# Substitutions in an antibody Fv directed at a NifU C-terminal domain

The target was the NIF system FeS cluster assembly NifU C-terminal domain-containing protein.

Target sequence: MREKVIQVLEQVRPFLQRDGGDVEFVDVDENGVVKVKLRGACGSCPGALYTLKNGIERTLKQHVPEVKEVVRVE

Starting Fv, numbered sequentially along each chain: VH: EVQLVESGGGLVQPGGSLRLSCAASGFTISNLYMHWVRQAPGKGLEWVAYINPGRGSTDYADSVKGRFTISADTSKNTAYLQMNSLRAEDTAVYYCSRDDEDLSFIRPLAYWGQGTLVTVSS VL: DIQMTQSPSSLSASVGDRVTITCRASQAIKNAVAWYQQKPGKAPKLLIYAAALLQSGVPSRFSGSGSGTDFTLTISSLQPEDFATYYCQSLDKKATFGQGTKVEIK

This is the structural model for those sequences.
């Protein structure tokens, strides 16, 4: 699970980076809760970060079925 | 269910004008990238234009810039392609397409309409 | 603008064959590539995005790989419903398509 999560996040990172953002893998627990640090384009507006988190979560769930949710950490 | 329905295609003479419509249902177009992609008979796909109504963002392929205008009416949930100064090489099936709302930072063309045929002939 | 060049322009294959289609970008675009399938008289269908991520509902015999300028779509065991034309597309800039690869029954 952990290796697959990291692989999928690495495929997503270039798209965030082209807009000035990024995503960093922090951890994944035995229940499938993935922790990430997330930076959006225009200085990390809360609404924009919520939209990015939802897209990353959907992508992870599609490709790593064991993933239950994605949470942002600071 | 997401659905895109193009209309407004037909036969037109060179130099003429035509307006295509893309009626959307199952989602709201106000904050998504809507695209037009065309395919000449027996040829490949060619991207034409996009609009994001919420961001006020548009862009065009060089082959149509200055002649085509993409627009949207969010109250009717419809995107439009105004085509002016039409040429024979504009003959194509015109598809309306939309990216995935959650994958808007990646913007793959996840949803497509059935297409509408535009024929530019004397 | 980015140009996408597909190879081959067409190929003939049998059911069960492994099929490989390549796409080359005129500039490095990291993994900003999508792949589409199109059958005659139908709209294109998204198969793969971000070079290697399989779209929901697409069979696992489809896979994508590549980074930078060289990208590959692979069908591991060709099925009768896979005879179609395939397009790559740049996601890095304007949505530039390759010229297509027609996969025909042998």
């Amino acid at each position: 699970m952990r290796e697959k999560v990291i692989q999928v996040l690495e495929q997503v990172r270039p798209f965030l980076q082209r807009d000035g953002g990024d995503v960093e893998f922090v951890d994944v627990d035995e229940n499938g809760v993935v922790k990430v640090k997330l930076r959006g384009a225009c200085g990390s507006c809360p609404g924009a970060l919520y939209t990015l988190k939802n897209g990353i979560e959907r992508t992870l769930k599609q490709h790593v079925p064991e993933v239950k949710e994605v949470v942002r950490v600071e | 269910e997401v659905q895109l329905v193009e209309s407004g295609g037909g036969l037109v003479q060179p130099g003429g004008s035509l307006r295509l419509s893309c009626a959307a249902s199952g989602f709201t177009i106000s904050n998504l990238y809507m695209h037009w992609v065309r395919q000449a008979p027996g040829k490949g796909l060619e991207w034409v234009a996009y609009i994001n109504p919420g961001r006020g963002s548009t862009d065009y392929a060089d082959s149509v810039k200055g002649r085509f205008t993409i627009s949207a009416d969010t109250s009717k949930n419809t995107a439009y392609l105004q085509m002016n100064s039409l040429r024979a090489e504009d003959t194509a099936v015109y598809y309306c397409s939309r990216d995935d709302e959650d994958l808007s930072f990646i913007r793959p063309l996840a949803y497509w309409g059935q297409g509408t045929l535009v024929t530019v002939s004397s | 603008d980015i140009q996408m060049t597909q190879s081959p322009s067409s190929l003939s294959a049998s059911v069960g064959d492994r099929v490989t289609i390549t796409c080359r970008a005129s500039q490095a675009i990291k993994n900003a590539v999508a792949w589409y399938q199109q059958k005659p008289g139908k709209a294109p269908k998204l198969l793969i995005y971000a070079a290697a991520l399989l779209q929901s509902g697409v069979p696992s015999r489809f896979s994508g790989s590549g980074s930078g300028t060289d990208f590959t779509l692979t069908i591991s065991s060709l099925q009768p419903e896979d005879f179609a034309t395939y397009y790559c597309q740049s996601l890095d800039k304007k949505a530039t398509f390759g010229q297509g690869t027609k996969v025909e029954i042998k």

All structures and outcomes described here were computed predictions, and none was confirmed by experiment.

## 1. Heavy D100N

Heavy Asp100, in CDR-H3, formed a salt bridge with target Arg58. Modelling placed D100N below the current lead, the starting Fv. Asn100 made no lasting contact, and the light chain lost contacts with target Phe15 and His63. The similarly sized but neutral amide suggested that the charge mattered.

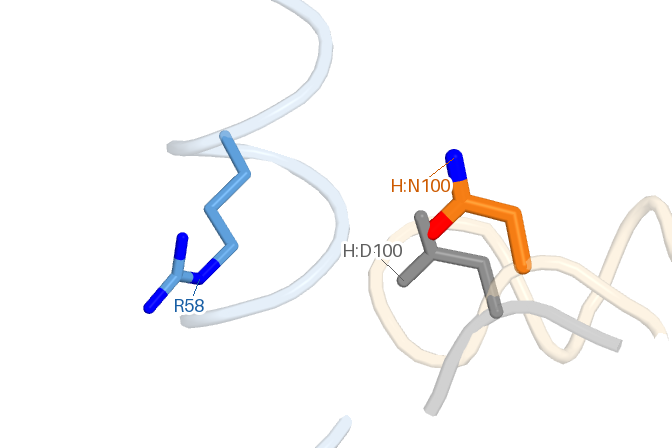
Heavy D100N beside target Arg58, with the old side chain gray, the new one orange and target residues blue. These views use one predicted model apiece and draw its polar contacts as dashes; a bond that most other predictions lack is treated as absent in the text.

## 2. Heavy L103F and light D92G

Heavy Leu103 grazed target Gly55 and Thr59, and light Asp92 grazed target Arg18. The variant's predicted affinity came out far behind that of the current lead. No reliable complex emerged. A bulkier ring against the target helix or a more flexible CDR-L3 could have been responsible.

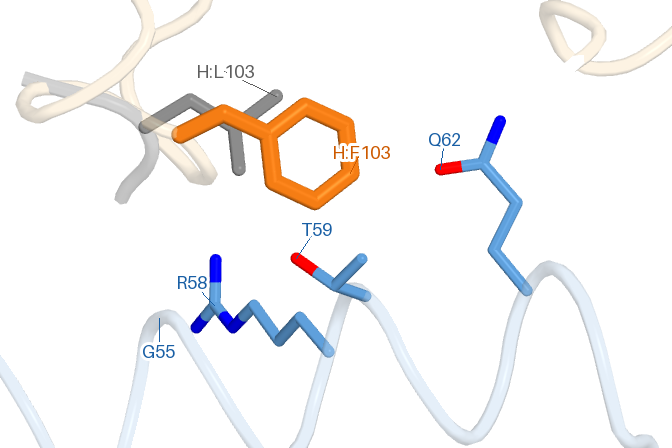
Heavy L103F with target Gly55, Arg58, Thr59 and Gln62.

## 3. Heavy F105G and I106Y

Heavy Phe105 rested against target Val12, Leu16, Leu52 and Gly55, and its backbone hydrogen-bonded to target Arg18. Heavy Ile106 lay against target Phe15. In the model, the pair seemed highly unfavorable to binding. The Fv could not be placed with confidence. Removing the ring probably vacated a hydrophobic pocket, although Tyr106 may have contributed.

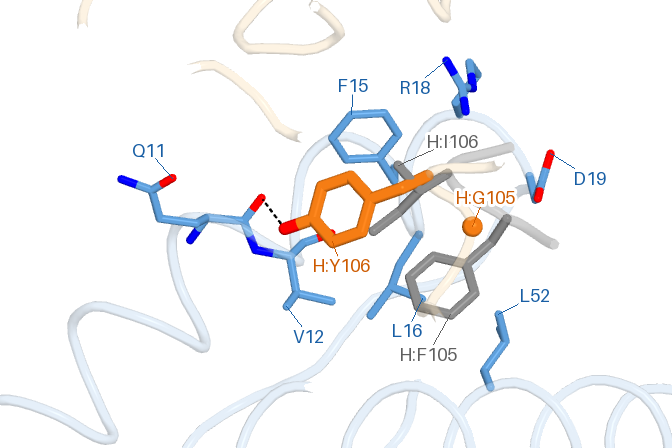
Heavy F105G and I106Y with target Val12, Phe15, Leu16, Arg18 and Leu52.

## 4. Heavy F105R

The ring of heavy Phe105, seated among target Val12, Leu16 and Leu52, was replaced with arginine. F105R was predicted to be severely detrimental relative to the current lead. The binding mode became uncertain. This change stood alone, suggesting that the nonpolar pocket could not accommodate a charged group in place of the ring.

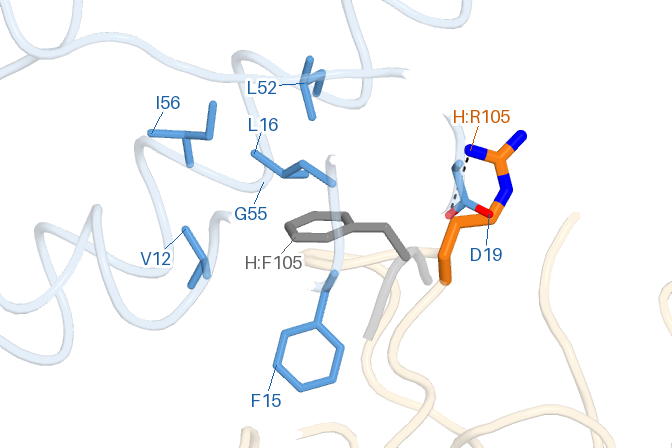
Heavy F105R with target Val12, Phe15, Leu16 and Leu52.

## 5. Heavy P53A and light L54H

Heavy Pro53, in CDR-H2, had no persistent target contact, while the backbone of light Leu54, in CDR-L2, hydrogen-bonded to target His63. Prediction placed the pair above the current lead, and both were carried forward.

Ala53 remained out of contact, but the His54 backbone bonded to both target Gln62 and His63. In the heavy chain, Leu103 took over packing against target Arg58 from Asp102, and Phe105 exchanged target Gly55 for Phe15. The added bond and repacking may have helped, but neither substitution was isolated.

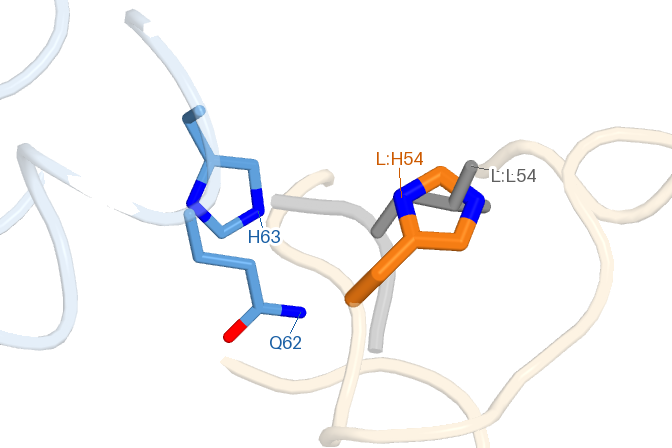
Light L54H with target Gln62 and His63.

## 6. Heavy R107P

Heavy Arg107 sat near the like-charged target Arg18. The computed affinity of R107P fell far behind that of the current lead. No dependable arrangement was found. Any relief of repulsion was presumably outweighed by losing the arginine side chain or by proline constraining CDR-H3.

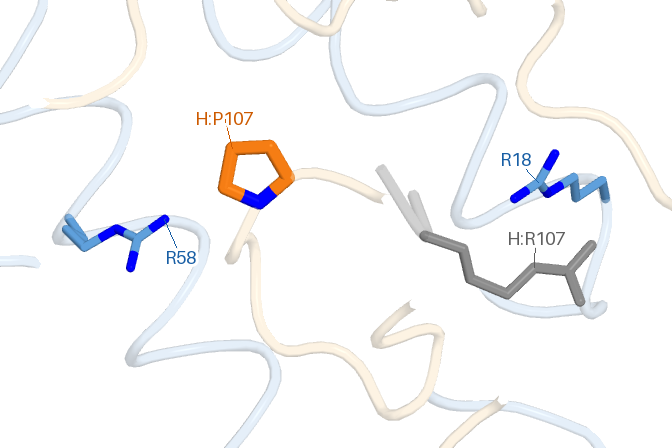
Heavy R107P, laid onto the earlier design's pose, with target Arg18 and Arg58.

## 7. Heavy I106G and light L91S

Heavy Ile106 and light Leu91 both pressed against target Phe15, and the Leu91 backbone hydrogen-bonded to target Arg18. Together, the substitutions appeared strongly unfavorable to predicted binding. The complex was poorly defined, plausibly because both removed hydrophobic surface around the same target ring.

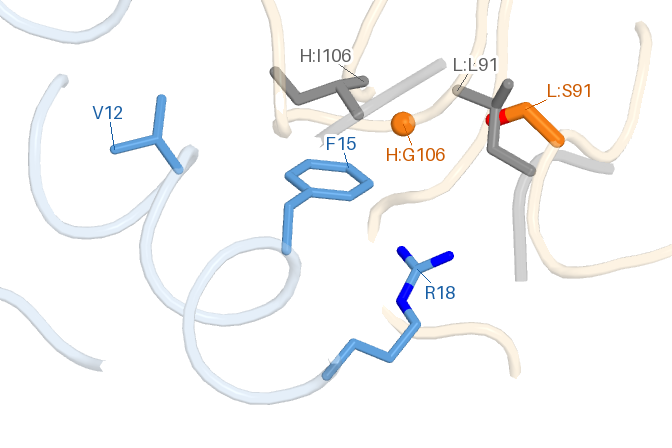
Heavy I106G and light L91S with target Val12, Phe15 and Arg18.

## 8. Heavy F105R and light L53Y

Heavy Phe105 now contacted target Phe15, Leu16 and Leu52, while light Leu53 leaned on target Gln11 and His63. This candidate was expected to bind far less well than the current lead. It yielded no trustworthy structure. F105R alone had done the same, so little could be learned about Tyr53.

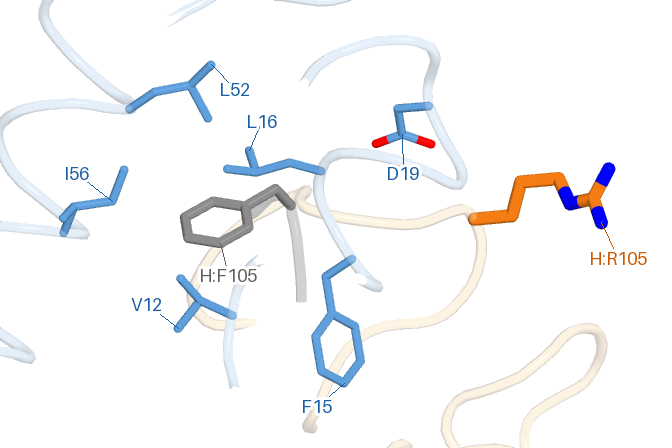
Heavy F105R, laid onto the earlier design's pose, with target Val12, Phe15, Leu16 and Leu52.

## 9. Light N31H and Q55Y

Light Asn31, in CDR-L1, hydrogen-bonded to the backbone of target Gln11 and contacted target Phe15. Light Gln55 only brushed target Gln62. The model ranked the pair above the current lead, and both were adopted.

His31 kept the hydrogen bond but packed against Gln11 instead of Phe15. The backbones of light Tyr55 and Ala50 gained bonds to target Gln62 and Gln11, respectively, while heavy Leu103 left target Arg58. Firmer anchoring of CDR-L2 was a possible explanation.

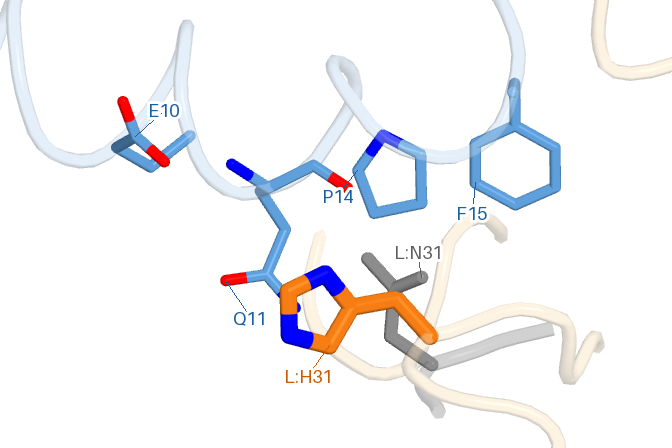
Light N31H with target Glu10, Gln11, Pro14 and Phe15.

## 10. Heavy D102E and light H31N

Heavy Asp102 lay against target Gly55 and Arg58, forming a salt bridge with the latter. Light His31 contacted target Gln11, and H31N restored the starting residue. Predicted affinity came out ahead of the current lead's, and both changes were kept.

Glu102 preserved the salt bridge and lay against target Asn54 and Gly55, so its extra length may have suited this helix. Asn31 retained the Gln11 bond and regained target Phe15. Light Lys30 and Ala50 lost their contacts with target Pro14 and Gln11, respectively. Neither change could be credited alone.

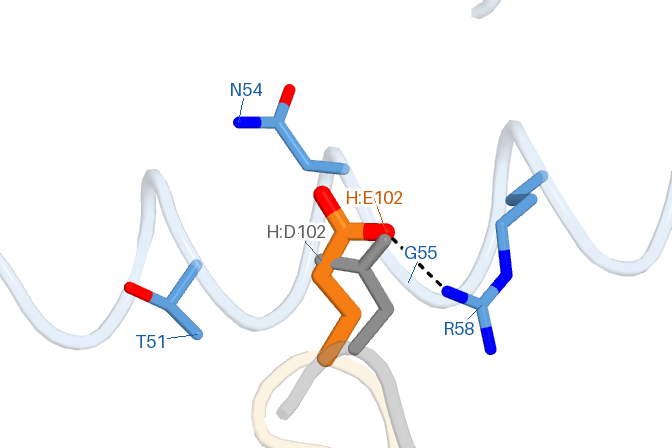
Heavy D102E with target Thr51, Asn54, Gly55 and Arg58.

## 11. Heavy L103R and light S56R

Heavy Leu103 skimmed target Gly55, Arg58 and Thr59, and light Ser56 skimmed target Gln62. The two arginines seemed, in the prediction, very unfavorable to binding. The Fv's placement was unresolved. Added bulk and positive charge near target Arg58 may have interfered with its salt bridges.

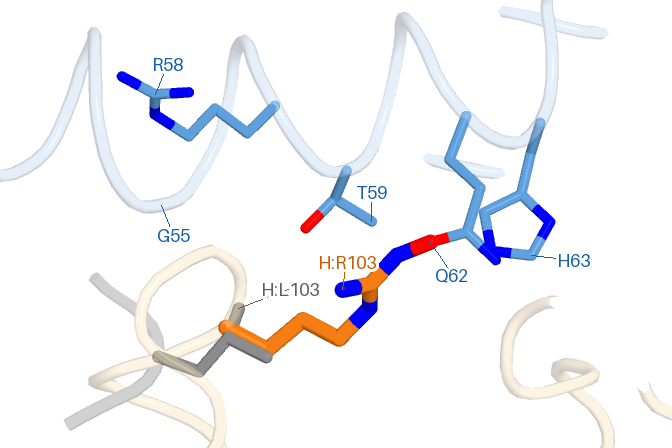
Heavy L103R with target Gly55, Arg58, Thr59, Gln62 and His63.

## 12. Heavy P108M

Heavy Pro108, in CDR-H3, made no sustained contact with the target. P108M was predicted to be beneficial relative to the current lead and was carried forward.

Met108 also stayed out of contact. However, heavy Glu102 reached target Thr51, heavy Leu103 settled against target Gly55, and heavy Arg107 formed a salt bridge with target Asp19. The effect was probably indirect, with release of the proline constraint letting the loop fit more closely.

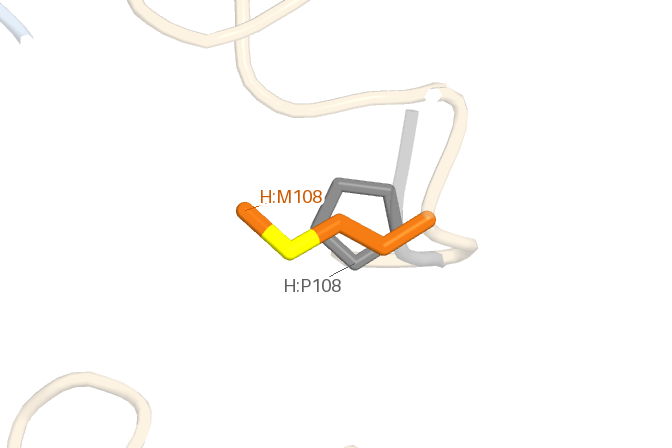
Heavy P108M, with no target residue close enough to be drawn.

## 13. Heavy F105H and light N31D

Heavy Phe105 nestled among target Val12, Phe15, Leu16 and Leu52. Light Asn31 bonded to the target Gln11 backbone and touched target Phe15. Modelling put the pair far below the current lead. No convincing complex formed. Histidine was likely too polar for the pocket, and aspartate lacked asparagine's side-chain hydrogen-bond donor, so either could have been responsible.

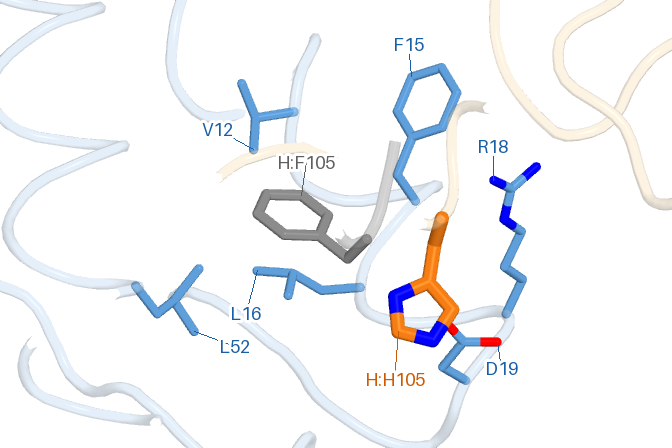
Heavy F105H, laid onto the earlier design's pose, with target Val12, Phe15, Leu16 and Leu52.

## 14. Heavy L103F and light N31Q

Heavy Leu103 rested on target Gly55, and light Asn31 engaged target Gln11 and Phe15. The variant's expected affinity trailed the current lead's by a wide margin. Its orientation could not be established. Both candidates containing L103F had fared this way, hinting at crowding, although the longer Gln31 might also have misplaced its amide.

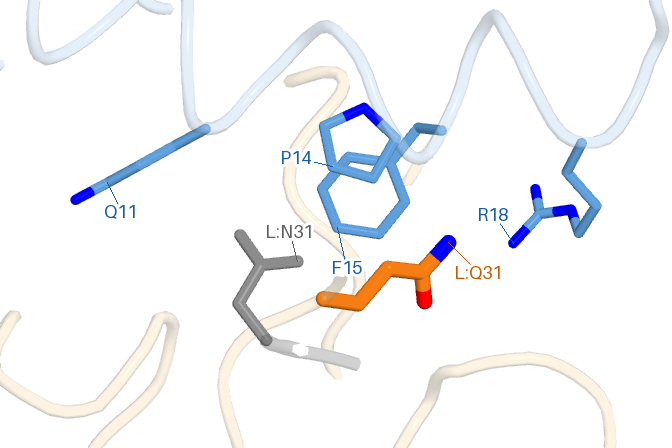
Light N31Q with target Gln11, Pro14, Phe15 and Arg18.

## 15. Light N31L and H54T

Light Asn31 contacted target Gln11 and Phe15, while the light His54 backbone bonded to target Gln62 and His63. The pair appeared unfavorable to modelled binding.

Thr54 kept both backbone bonds, whereas Leu31 lost the Gln11 bond and only grazed Phe15. Heavy Phe105 also lost target Val12, and light Tyr49 its hydrogen bond to target Thr59. This pointed to the missing polar group at position 31, without isolating it.

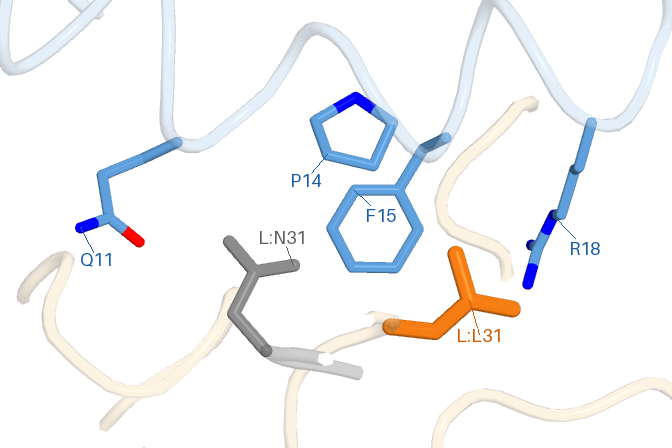
Light N31L with target Gln11, Pro14, Phe15 and Arg18.

## 16. Light S56D and L91Y

Light Ser56 lay at the edge of target Gln62. Light Leu91 contacted target Phe15 and bonded through its backbone to target Arg18. The pair was predicted to be highly detrimental relative to the current lead.

Asp56 nevertheless gained a salt bridge with target Arg58, Tyr91 kept the leucine's contacts, and only the contact between heavy Phe105 and target Val12 disappeared. The contacts did not explain so large a decline.

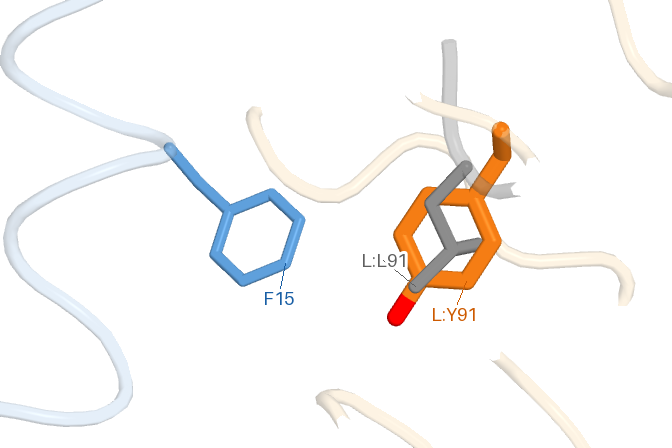
Light L91Y with target Phe15.

## 17. Heavy R107T and light A52G

Heavy Arg107 formed a salt bridge with target Asp19 while lying near target Arg18. Light Ala52 had marginal contact with target Gln11. Computation placed the pair far below the current lead. The model settled on no reliable geometry. Threonine could not maintain the salt bridge, and the result echoed R107P, although Gly52 might also have loosened CDR-L2.

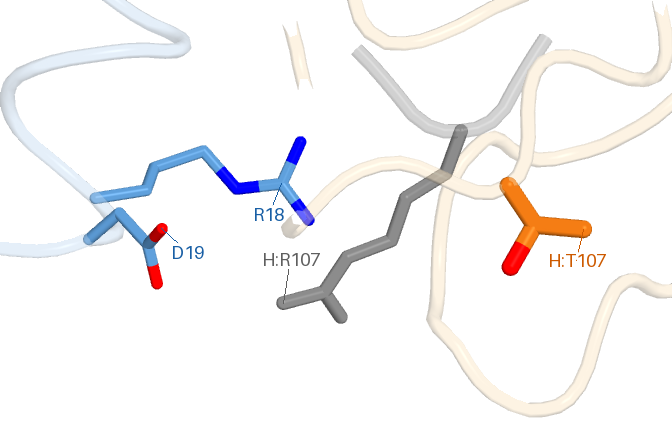
Heavy R107T with target Arg18 and Asp19.

## The best design and the target's preferences

Candidate 12 was the best overall, carrying heavy P53A, D102E and P108M and light L54H and Q55Y. Its interface was modelled with confidence, and its predicted binding was far better than that of the starting Fv.

Final sequence: VH: EVQLVESGGGLVQPGGSLRLSCAASGFTISNLYMHWVRQAPGKGLEWVAYINAGRGSTDYADSVKGRFTISADTSKNTAYLQMNSLRAEDTAVYYCSRDDEELSFIRMLAYWGQGTLVTVSS VL: DIQMTQSPSSLSASVGDRVTITCRASQAIKNAVAWYQQKPGKAPKLLIYAAALHYSGVPSRFSGSGSGTDFTLTISSLQPEDFATYYCQSLDKKATFGQGTKVEIK

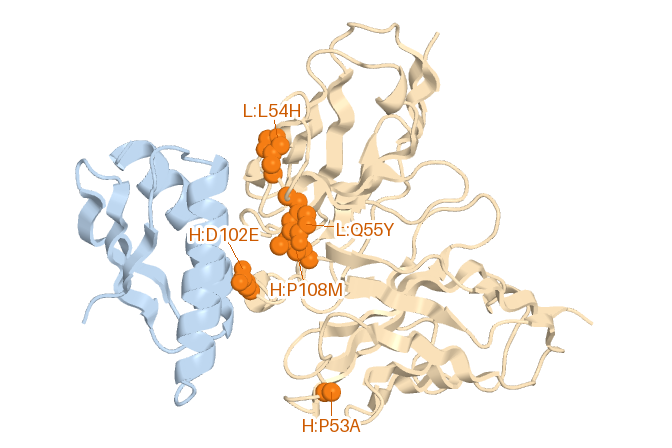
The final complex, with the target pale blue, the Fv pale orange and side chains that differ from the start as orange spheres.

The predictions favored a hydrophobic center, with phenylalanine at heavy 105 among target Val12, Phe15, Leu16 and Leu52, and aliphatic side chains at heavy 106 and light 91 against target Phe15. Around it, they favored acidic residues at heavy 100 and 102 for target Arg58, leucine at heavy 103 against target Gly55, and arginine at heavy 107 for target Asp19. Methionine was preferred to proline at heavy 108, apparently through loop shape.

On the light chain, they favored a hydrogen-bond donor at position 31, such as asparagine, for the target Gln11 backbone. The leading designs also held target Gln62 and His63 through the backbone of light 54 and 55.

The predictions argued most directly against neutralizing heavy Asp100, placing a charge at heavy 105 or introducing proline at heavy 107. Paired substitutions also cautioned against small or polar residues in the hydrophobic center, and against bulky ones at heavy 103, heavy 106 or light 91.